# Fitting a nanobody to a DsbA family protein

This site on a DsbA family protein from Betaproteobacteria posed a mixed chemical problem. Its helices carried small nonpolar side chains as well as neighbouring acids and bases, while a loop exposed backbone groups. A binder had to cover the nonpolar surface without leaving buried polar groups unpaired.

Target sequence: MPSLIYIADPMCSWCYGFGPELAALLEGLPGMPIEIVVGGLRPYATKPMDASLKASLLEHWHKVADQTGLPFSYDGLSREGFIYNTEPACRAVVAARMLAPKASLFAFHEIQRAFYSEAQDVTQGKVLASIVVKALSESGYPTD

Starting nanobody: EVQLVESGGGLVQAGGSLRLSCVASGILLSNYANAWYRQPPGNERDWVATIYKDTLRYADSVKGRFTVSRDNAKNTLYLQMNSLEPEDTATYYCWDDRYFIWGQGTLVTVSS

The predicted pose of the binder on its target:
Amino acid sequence: MPSLIYIADPMCSWCYGFGPELAALLEGLPGMPIEIVVGGLRPYATKPMDASLKASLLEHWHKVADQTGLPFSYDGLSREGFIYNTEPACRAVVAARMLAPKASLFAFHEIQRAFYSEAQDVTQGKVLASIVVKALSESGYPTD
Amino acid sequence: EVQLVESGGGLVQAGGSLRLSCVASGILLSNYANAWYRQPPGNERDWVATIYKDTLRYADSVKGRFTVSRDNAKNTLYLQMNSLEPEDTATYYCWDDRYFIWGQGTLVTVSS
Repeated sequence: MPSLIYIADPMCSWCYGFGPELAALLEGLPGMPIEIVVGGLRPYATKPMDASLKASLLEHWHKVADQTGLPFSYDGLSREGFIYNTEPACRAVVAARMLAPKASLFAFHEIQRAFYSEAQDVTQGKVLASIVVKALSESGYPTD
Repeated sequence: EVQLVESGGGLVQAGGSLRLSCVASGILLSNYANAWYRQPPGNERDWVATIYKDTLRYADSVKGRFTVSRDNAKNTLYLQMNSLEPEDTATYYCWDDRYFIWGQGTLVTVSS
């Protein structure tokens, strides 16, 4: 039985930018099972971003915004002392997948929106837990 | 069910205008980003315009000619297209960032 494996990181701006294209792909593959596998870009980072890393990330965010029109709040990178550790968000996606596999991609996308659109600190466990709980509770969209 | 349905496409001569509509059902558009994309024949879907809260953004190719808007009472996203050019010929799709869904598209053909 074929399935689609999506290897991604919720704190990767190109993964955020790919969302509309992923949705179009899945539209063309109705019934295709999809599994998200997280690959941390900067797991276990322990130091605040330096100016060079911040500038590089801002450049990438602007490019994604210009190509995709997806909303960005650049205030997310302005938080003083921000440590760009991708491991907690990756763990939250894994937890969401274990608790509700059919909702894991939605939870992944909710973490992305919180980080990129809403400037929430998705390196913090309490923030992530709130996002995932809300996403899982909303996953059964009303239909017939 | 959750659905986006575009309408308003058709055949128009260069220089003309069209207004596209995207009616949402099963979801509310009001709190997240909504966008228009277009897919020219044989090409990829390209971003056209986004409305997010009070912010409007446009692709360079349509700035000054297209206007995106949203009517929350009617749960409808609009694209006003003026000064249409043959290069604007495409299937236009509505996108909802909250639910990661596309509409089915509406065809716009701009003849010279």

All structures and binding outcomes were computed predictions, not measurements. Each variant was made from the baseline, the best design at that point. Replaced residues belong to the binder and their contact partners to the target. Numbering is sequential along each chain, with no antibody scheme.

## 1. Y52S

Tyr52 in CDR2 lay against target Pro71 and hydrogen-bonded to Glu118. Set against the baseline, Y52S was a weaker predicted binder and was dropped. Ser52 made no lasting contact, probably because it was too short to reach either partner.

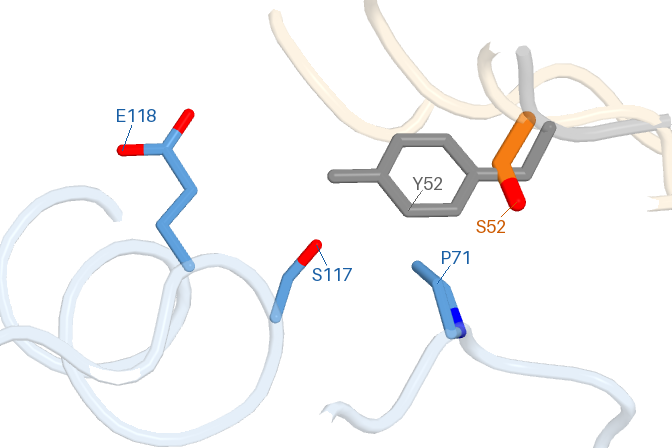
Y52S beside target Pro71, Ser117 and Glu118, with the old side chain gray, the new one orange and target residues blue. Here and below, any dashes link polar atoms that lie close in one sampled model; some don't hold up in repeat predictions, and the text doesn't count them.

## 2. K53N, R57V, R98Y and Y99L

Binder Lys53 formed a salt bridge with target Glu118, Arg57 with Asp66, and Arg98 with Glu110 and Glu138. Tyr99 had no steady partner. This variant was predicted to bind far worse and was discarded. It could not be placed reliably on the target, plausibly because so much charge pairing disappeared at once.

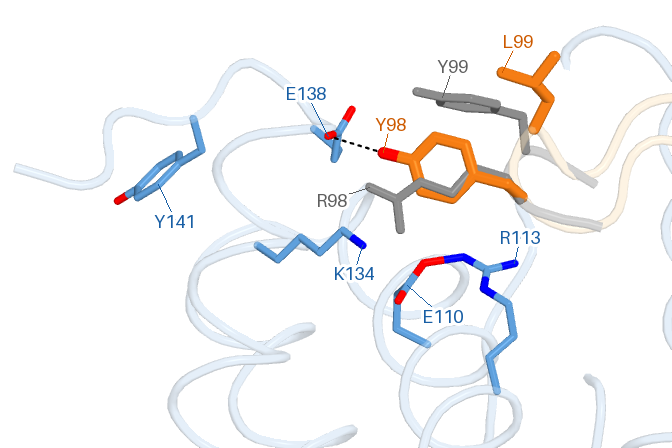
R98Y and Y99L near target Glu110, Arg113 and Glu138.

## 3. N34Q and D97E

Asn34 in CDR1 lacked a steady contact, while the backbone of Asp97 in CDR3 hydrogen-bonded to target Arg113. With both replacements, the modelled interaction was severely undermined, and the baseline stood. Gln34 remained unengaged, and Glu97 lay against His109 and Arg113 without that bond. The longer acid may have fitted poorly, though its effect was not isolated.

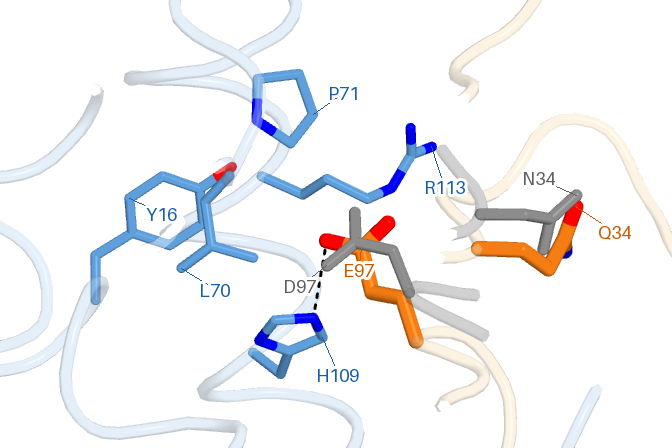
D97E and N34Q near target Tyr16, His109 and Arg113.

## 4. W95Y and Y99L

In CDR3, Trp95 covered target Pro20 and Ala23, and Tyr99 had no regular partner. Predicted binding was indistinguishable from the baseline, which was retained. Tyr95 kept only Pro20, and Leu99 found no partner, suggesting that a smaller aromatic ring could serve at position 95.

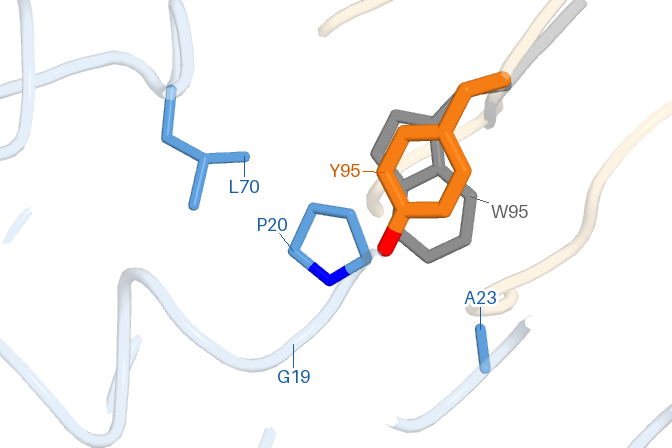
W95Y beside target Pro20 and Ala23.

## 5. R98K

Binder Arg98 paired with target Glu110 and Glu138 but sat near the positive Arg113 and Lys134. The R98K variant was a stronger predicted binder and became the baseline. Lys98 kept both salt bridges and the backbone bond to Arg113, and no longer lay near Lys134. Reduced repulsion may have helped, as may new contacts from binder Tyr52 to Ser117 and Tyr99 to Phe106.

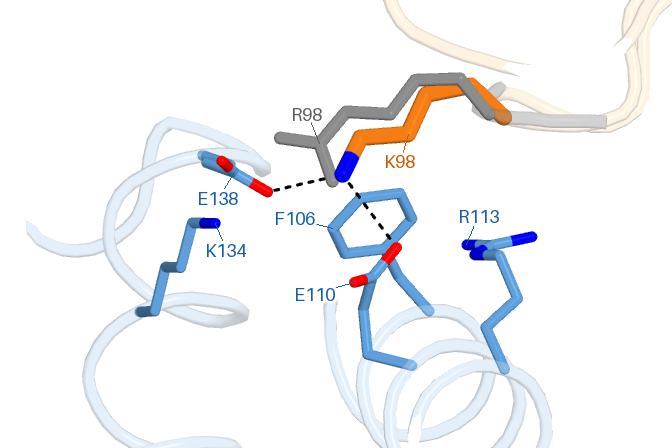
R98K among target Glu110, Arg113, Lys134 and Glu138.

## 6. R57L and Y99L

Arg57 in CDR2 paired with target Asp66 and hydrogen-bonded to the Ala65 backbone, while Tyr99 touched Phe106. The double replacement was computed to bind far worse and was rejected. No dependable pose emerged. Leucine cannot supply arginine's charge or side-chain hydrogen bonds, a likely cost, although losing the Tyr99 ring could also have mattered.

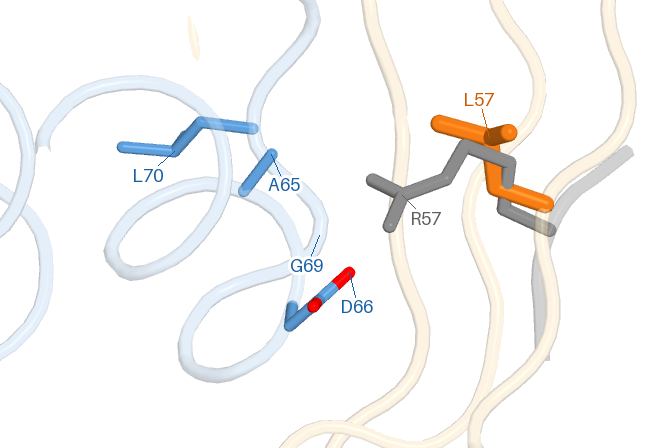
R57L beside target Ala65, Asp66 and Gly69.

## 7. D97N

Binder Asp97 held target Arg113 through its backbone. D97N left predicted binding essentially undisturbed and was not adopted here. Asn97 kept the bond, suggesting that the negative charge was dispensable. Binder Val2 and Tyr99 gained contact with Tyr141, while Tyr52 lost its bond to Ser117.

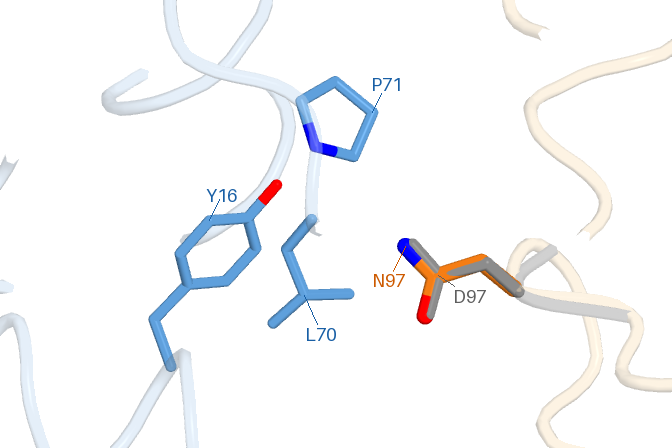
D97N near target Tyr16, Leu70 and Pro71.

## 8. F100L

Phe100 in CDR3 rested on target Gly19, Ala23 and His109. Compared with the baseline, F100L showed similar predicted binding and was not kept. Leu100 retained only His109, and the backbone bonds from binder positions 97 and 98 to Arg113 disappeared. An aromatic ring nevertheless seemed unnecessary here.

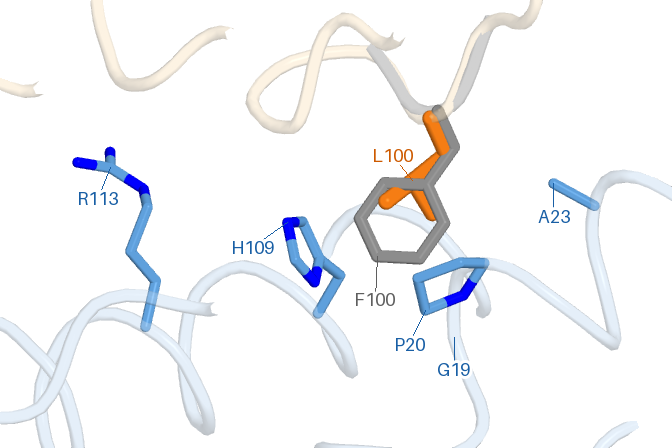
F100L beside target Gly19, Ala23 and His109.

## 9. N34Q, Y52H, D97N and Y99W

Binder Tyr52 contacted target Pro71 and Ser117, Asp97 bonded to Arg113, Tyr99 touched Phe106, and Asn34 had no steady partner. The variant was a stronger predicted binder than the baseline, and all four replacements were carried forward.

His52 kept Pro71 and bonded to both the side chain and backbone of Ser117. Asn97 bonded to Tyr16 and touched Pro71, Trp99 spanned Phe106 and Glu138, and Gln34 stayed unengaged. New hydrogen bonds and the broader indole ring may have worked together, but no single replacement could be credited.

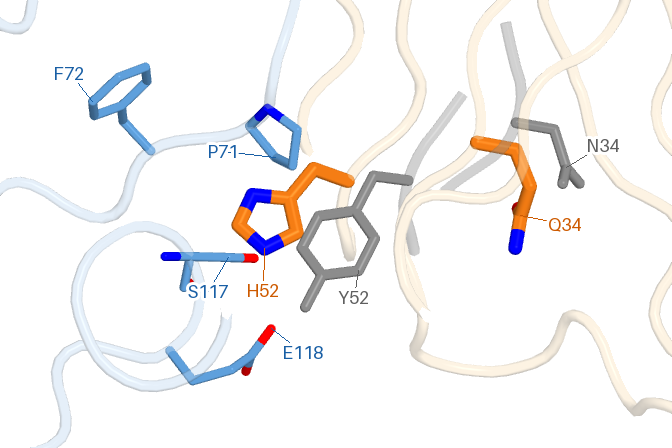
Y52H and N34Q near target Pro71, Ser117 and Glu118.

## 10. Y32A

Tyr32 in CDR1 leaned on target Arg113. Y32A was predicted to bind about as well, so the baseline stayed. Ala32 lost that contact, while binder His52 gained a bond to Glu118. The ring's contribution was apparently small or offset.

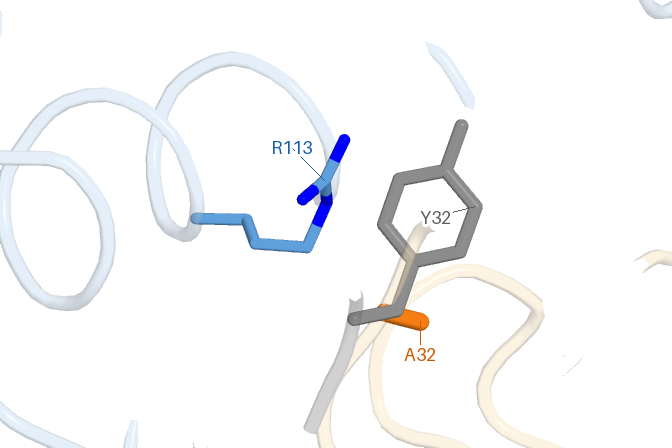
Y32A beside target Arg113.

## 11. S30G and F100M

Ser30 in CDR1 made no persistent contact, and Phe100 touched target Gly19 and His109. These replacements reinforced the modelled interaction, and both entered the baseline. Gly30 had no partner, and Met100 kept the same neighbours. Binder His52 traded its bond to the Ser117 backbone for one to Glu118, and the Lys98 backbone bonded to His109. Added flexibility at either position may have let the loops settle differently.

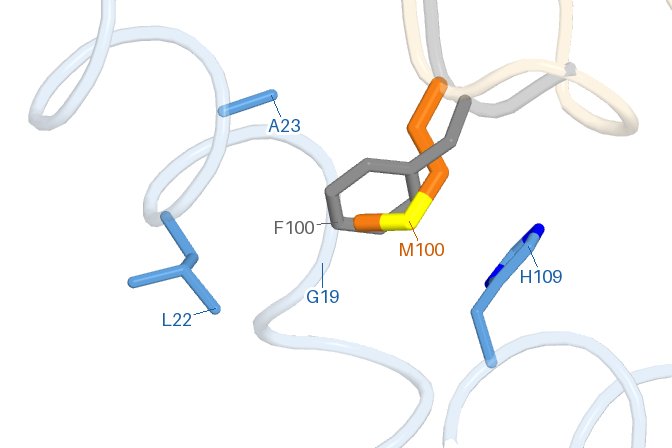
F100M beside target Gly19 and His109.

## 12. Y32R, H52Y, K53L and K98R

Binder Tyr32 touched target Arg113, and His52 engaged Pro71, Ser117 and Glu118. Lys53 paired with Glu118, and Lys98 with Glu110 and Glu138. Predicted binding was inferior to the baseline, which stood. Arg32 and Leu53 had no steady partners, Tyr52 held Pro71 and the Ser117 backbone, and Arg98 kept the salt bridges. Losing both links to Glu118 was a plausible cause.

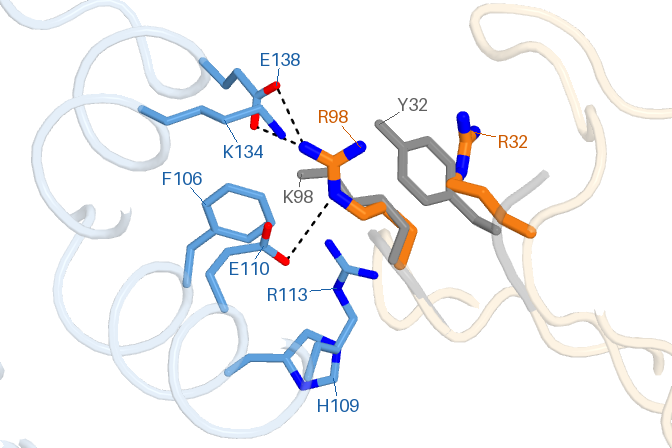
K98R and Y32R near target Glu110, Arg113 and Glu138.

## 13. Y32K, A33I, N97Y and K98S

Binder Tyr32 and Ala33 touched target Arg113 and Pro71, respectively. Asn97 bonded to Tyr16 and His109, and Lys98 bridged Glu110 and Glu138. The variant was a much weaker predicted binder and was set aside.

Lys32 took over both salt bridges, Ser98 bonded to Glu110, and Ile33 and Tyr97 both pressed against Tyr16. Binder Tyr37 lost its bond to the Thr68 backbone. The added bulk may have shifted the binder into a poorer fit despite the new contacts.

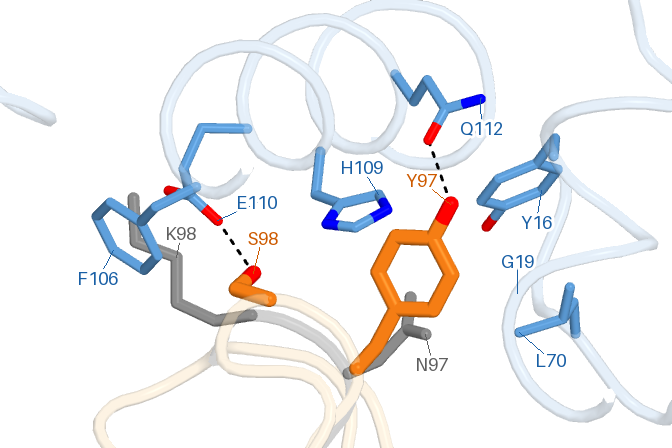
K98S and N97Y near target Tyr16, His109 and Glu110, with the old binder overlaid on the new pose.

## 14. A33P

Ala33 in CDR1 sat against target Pro71. A33P was expected to bind worse and was dropped. Pro33 kept the contact, but bonds from binder His52 to Ser117 and Lys98 to His109 were lost. Proline's constrained backbone may have disturbed the neighbouring loops.

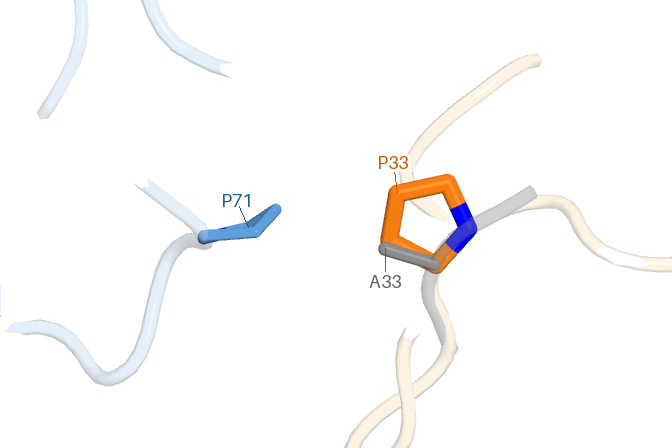
A33P beside target Pro71.

## 15. Y32W and K98D

Binder Tyr32 rested on target Arg113, while Lys98 paired with Glu110 and Glu138. The replacements greatly undermined the predicted interaction, and neither was kept. Trp32 touched Arg113 and Glu118. Asp98 gained a salt bridge to Arg113 but lost both original ones and faced the negative Glu110, making charge reversal the likelier cause.

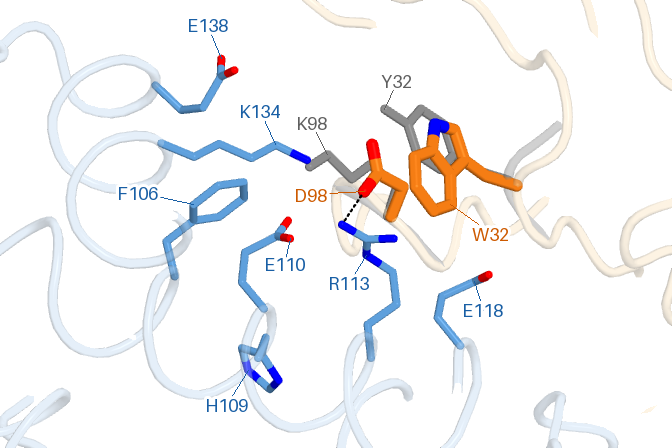
K98D and Y32W near target Glu110, Arg113, Glu118 and Glu138.

## 16. R57D, W95F, N97Y and W99N

Binder Arg57 held target Asp66 and the backbone of Ala65, Gly69 and Leu70. Trp95 covered Gly19, Pro20 and Ala23, Asn97 bonded to Tyr16 and His109, and Trp99 touched Phe106 and Glu138. Computed binding was far inferior, and the baseline remained.

Asp57 and Asn99 lost their partners, Phe95 no longer reached Gly19, and Tyr97 touched only Leu70. The damage probably reflected losses across several patches.

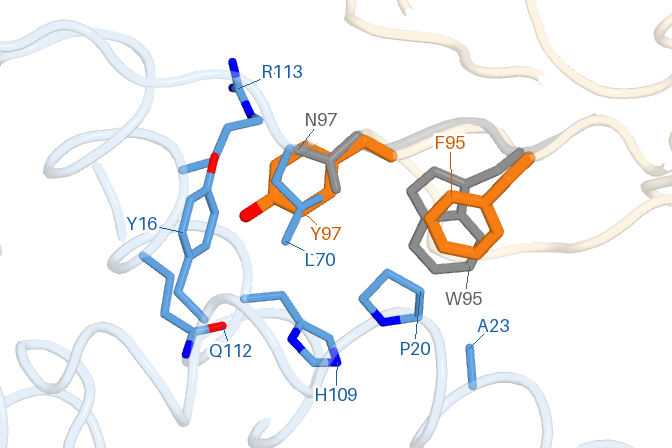
N97Y and W95F near target Tyr16, Pro20, Ala23 and Leu70.

## 17. A33M and M100Q

Binder Ala33 touched target Pro71, and Met100 lay on Gly19 and His109. Against the baseline, this variant was a weaker predicted binder and was not adopted. Met33 additionally reached Leu70, while Gln100 bonded to His109 but left Gly19. Binder Asn97 lost its bonds to Tyr16 and His109. Either bulk at 33 or polarity at 100 could have unsettled CDR3.

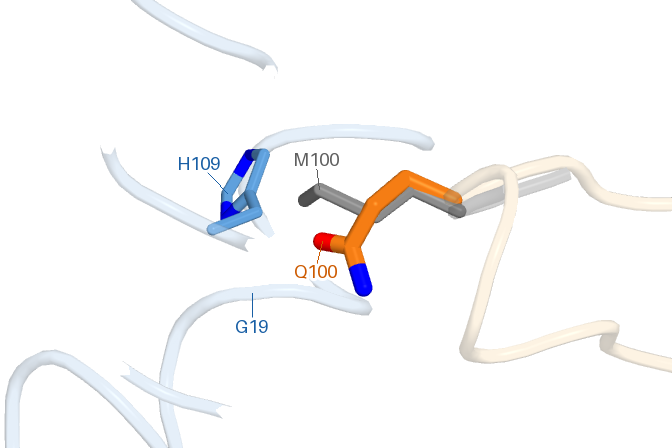
M100Q beside target Gly19 and His109.

## What the predictions favored

The best design was variant 11, carrying S30G, N34Q, Y52H, D97N, R98K, Y99W and F100M. It was predicted to bind far better than the starting nanobody, with a confidently modelled interface.

Final sequence: EVQLVESGGGLVQAGGSLRLSCVASGILLGNYAQAWYRQPPGNERDWVATIHKDTLRYADSVKGRFTVSRDNAKNTLYLQMNSLEPEDTATYYCWDNKWMIWGQGTLVTVSS

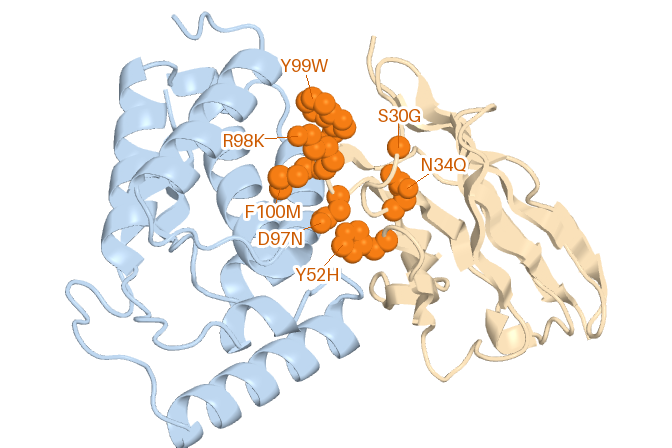
The final complex, with the target pale blue, the binder pale orange and side chains differing from the start as orange spheres.

The predictions favored positive binder residues facing the target's acids: Lys53 at Glu118, Arg57 at Asp66 and the nearby backbone, and lysine over arginine at 98, between Glu110 and Glu138. They also favored a hydrogen-bonding ring at 52, against Pro71 and Ser117, and a small alanine at 33. Asn97 supplied a bond to Tyr16, although that replacement was neutral alone.

Nonpolar coverage came from binder Trp95 and Trp102 around target Pro20, Trp99 on Phe106, and Met100 on Gly19 and His109. Binder Tyr37, Trp47 and Thr50 held target Thr68 and Gly69 but were never varied. Positions 32, 95 and 100 tolerated some smaller side chains.

The predictions argued directly against serine at 52 and proline at 33. Combined replacements also suggested avoiding loss of positive charge at 53, 57 or 98, and extra bulk at 33 or 97.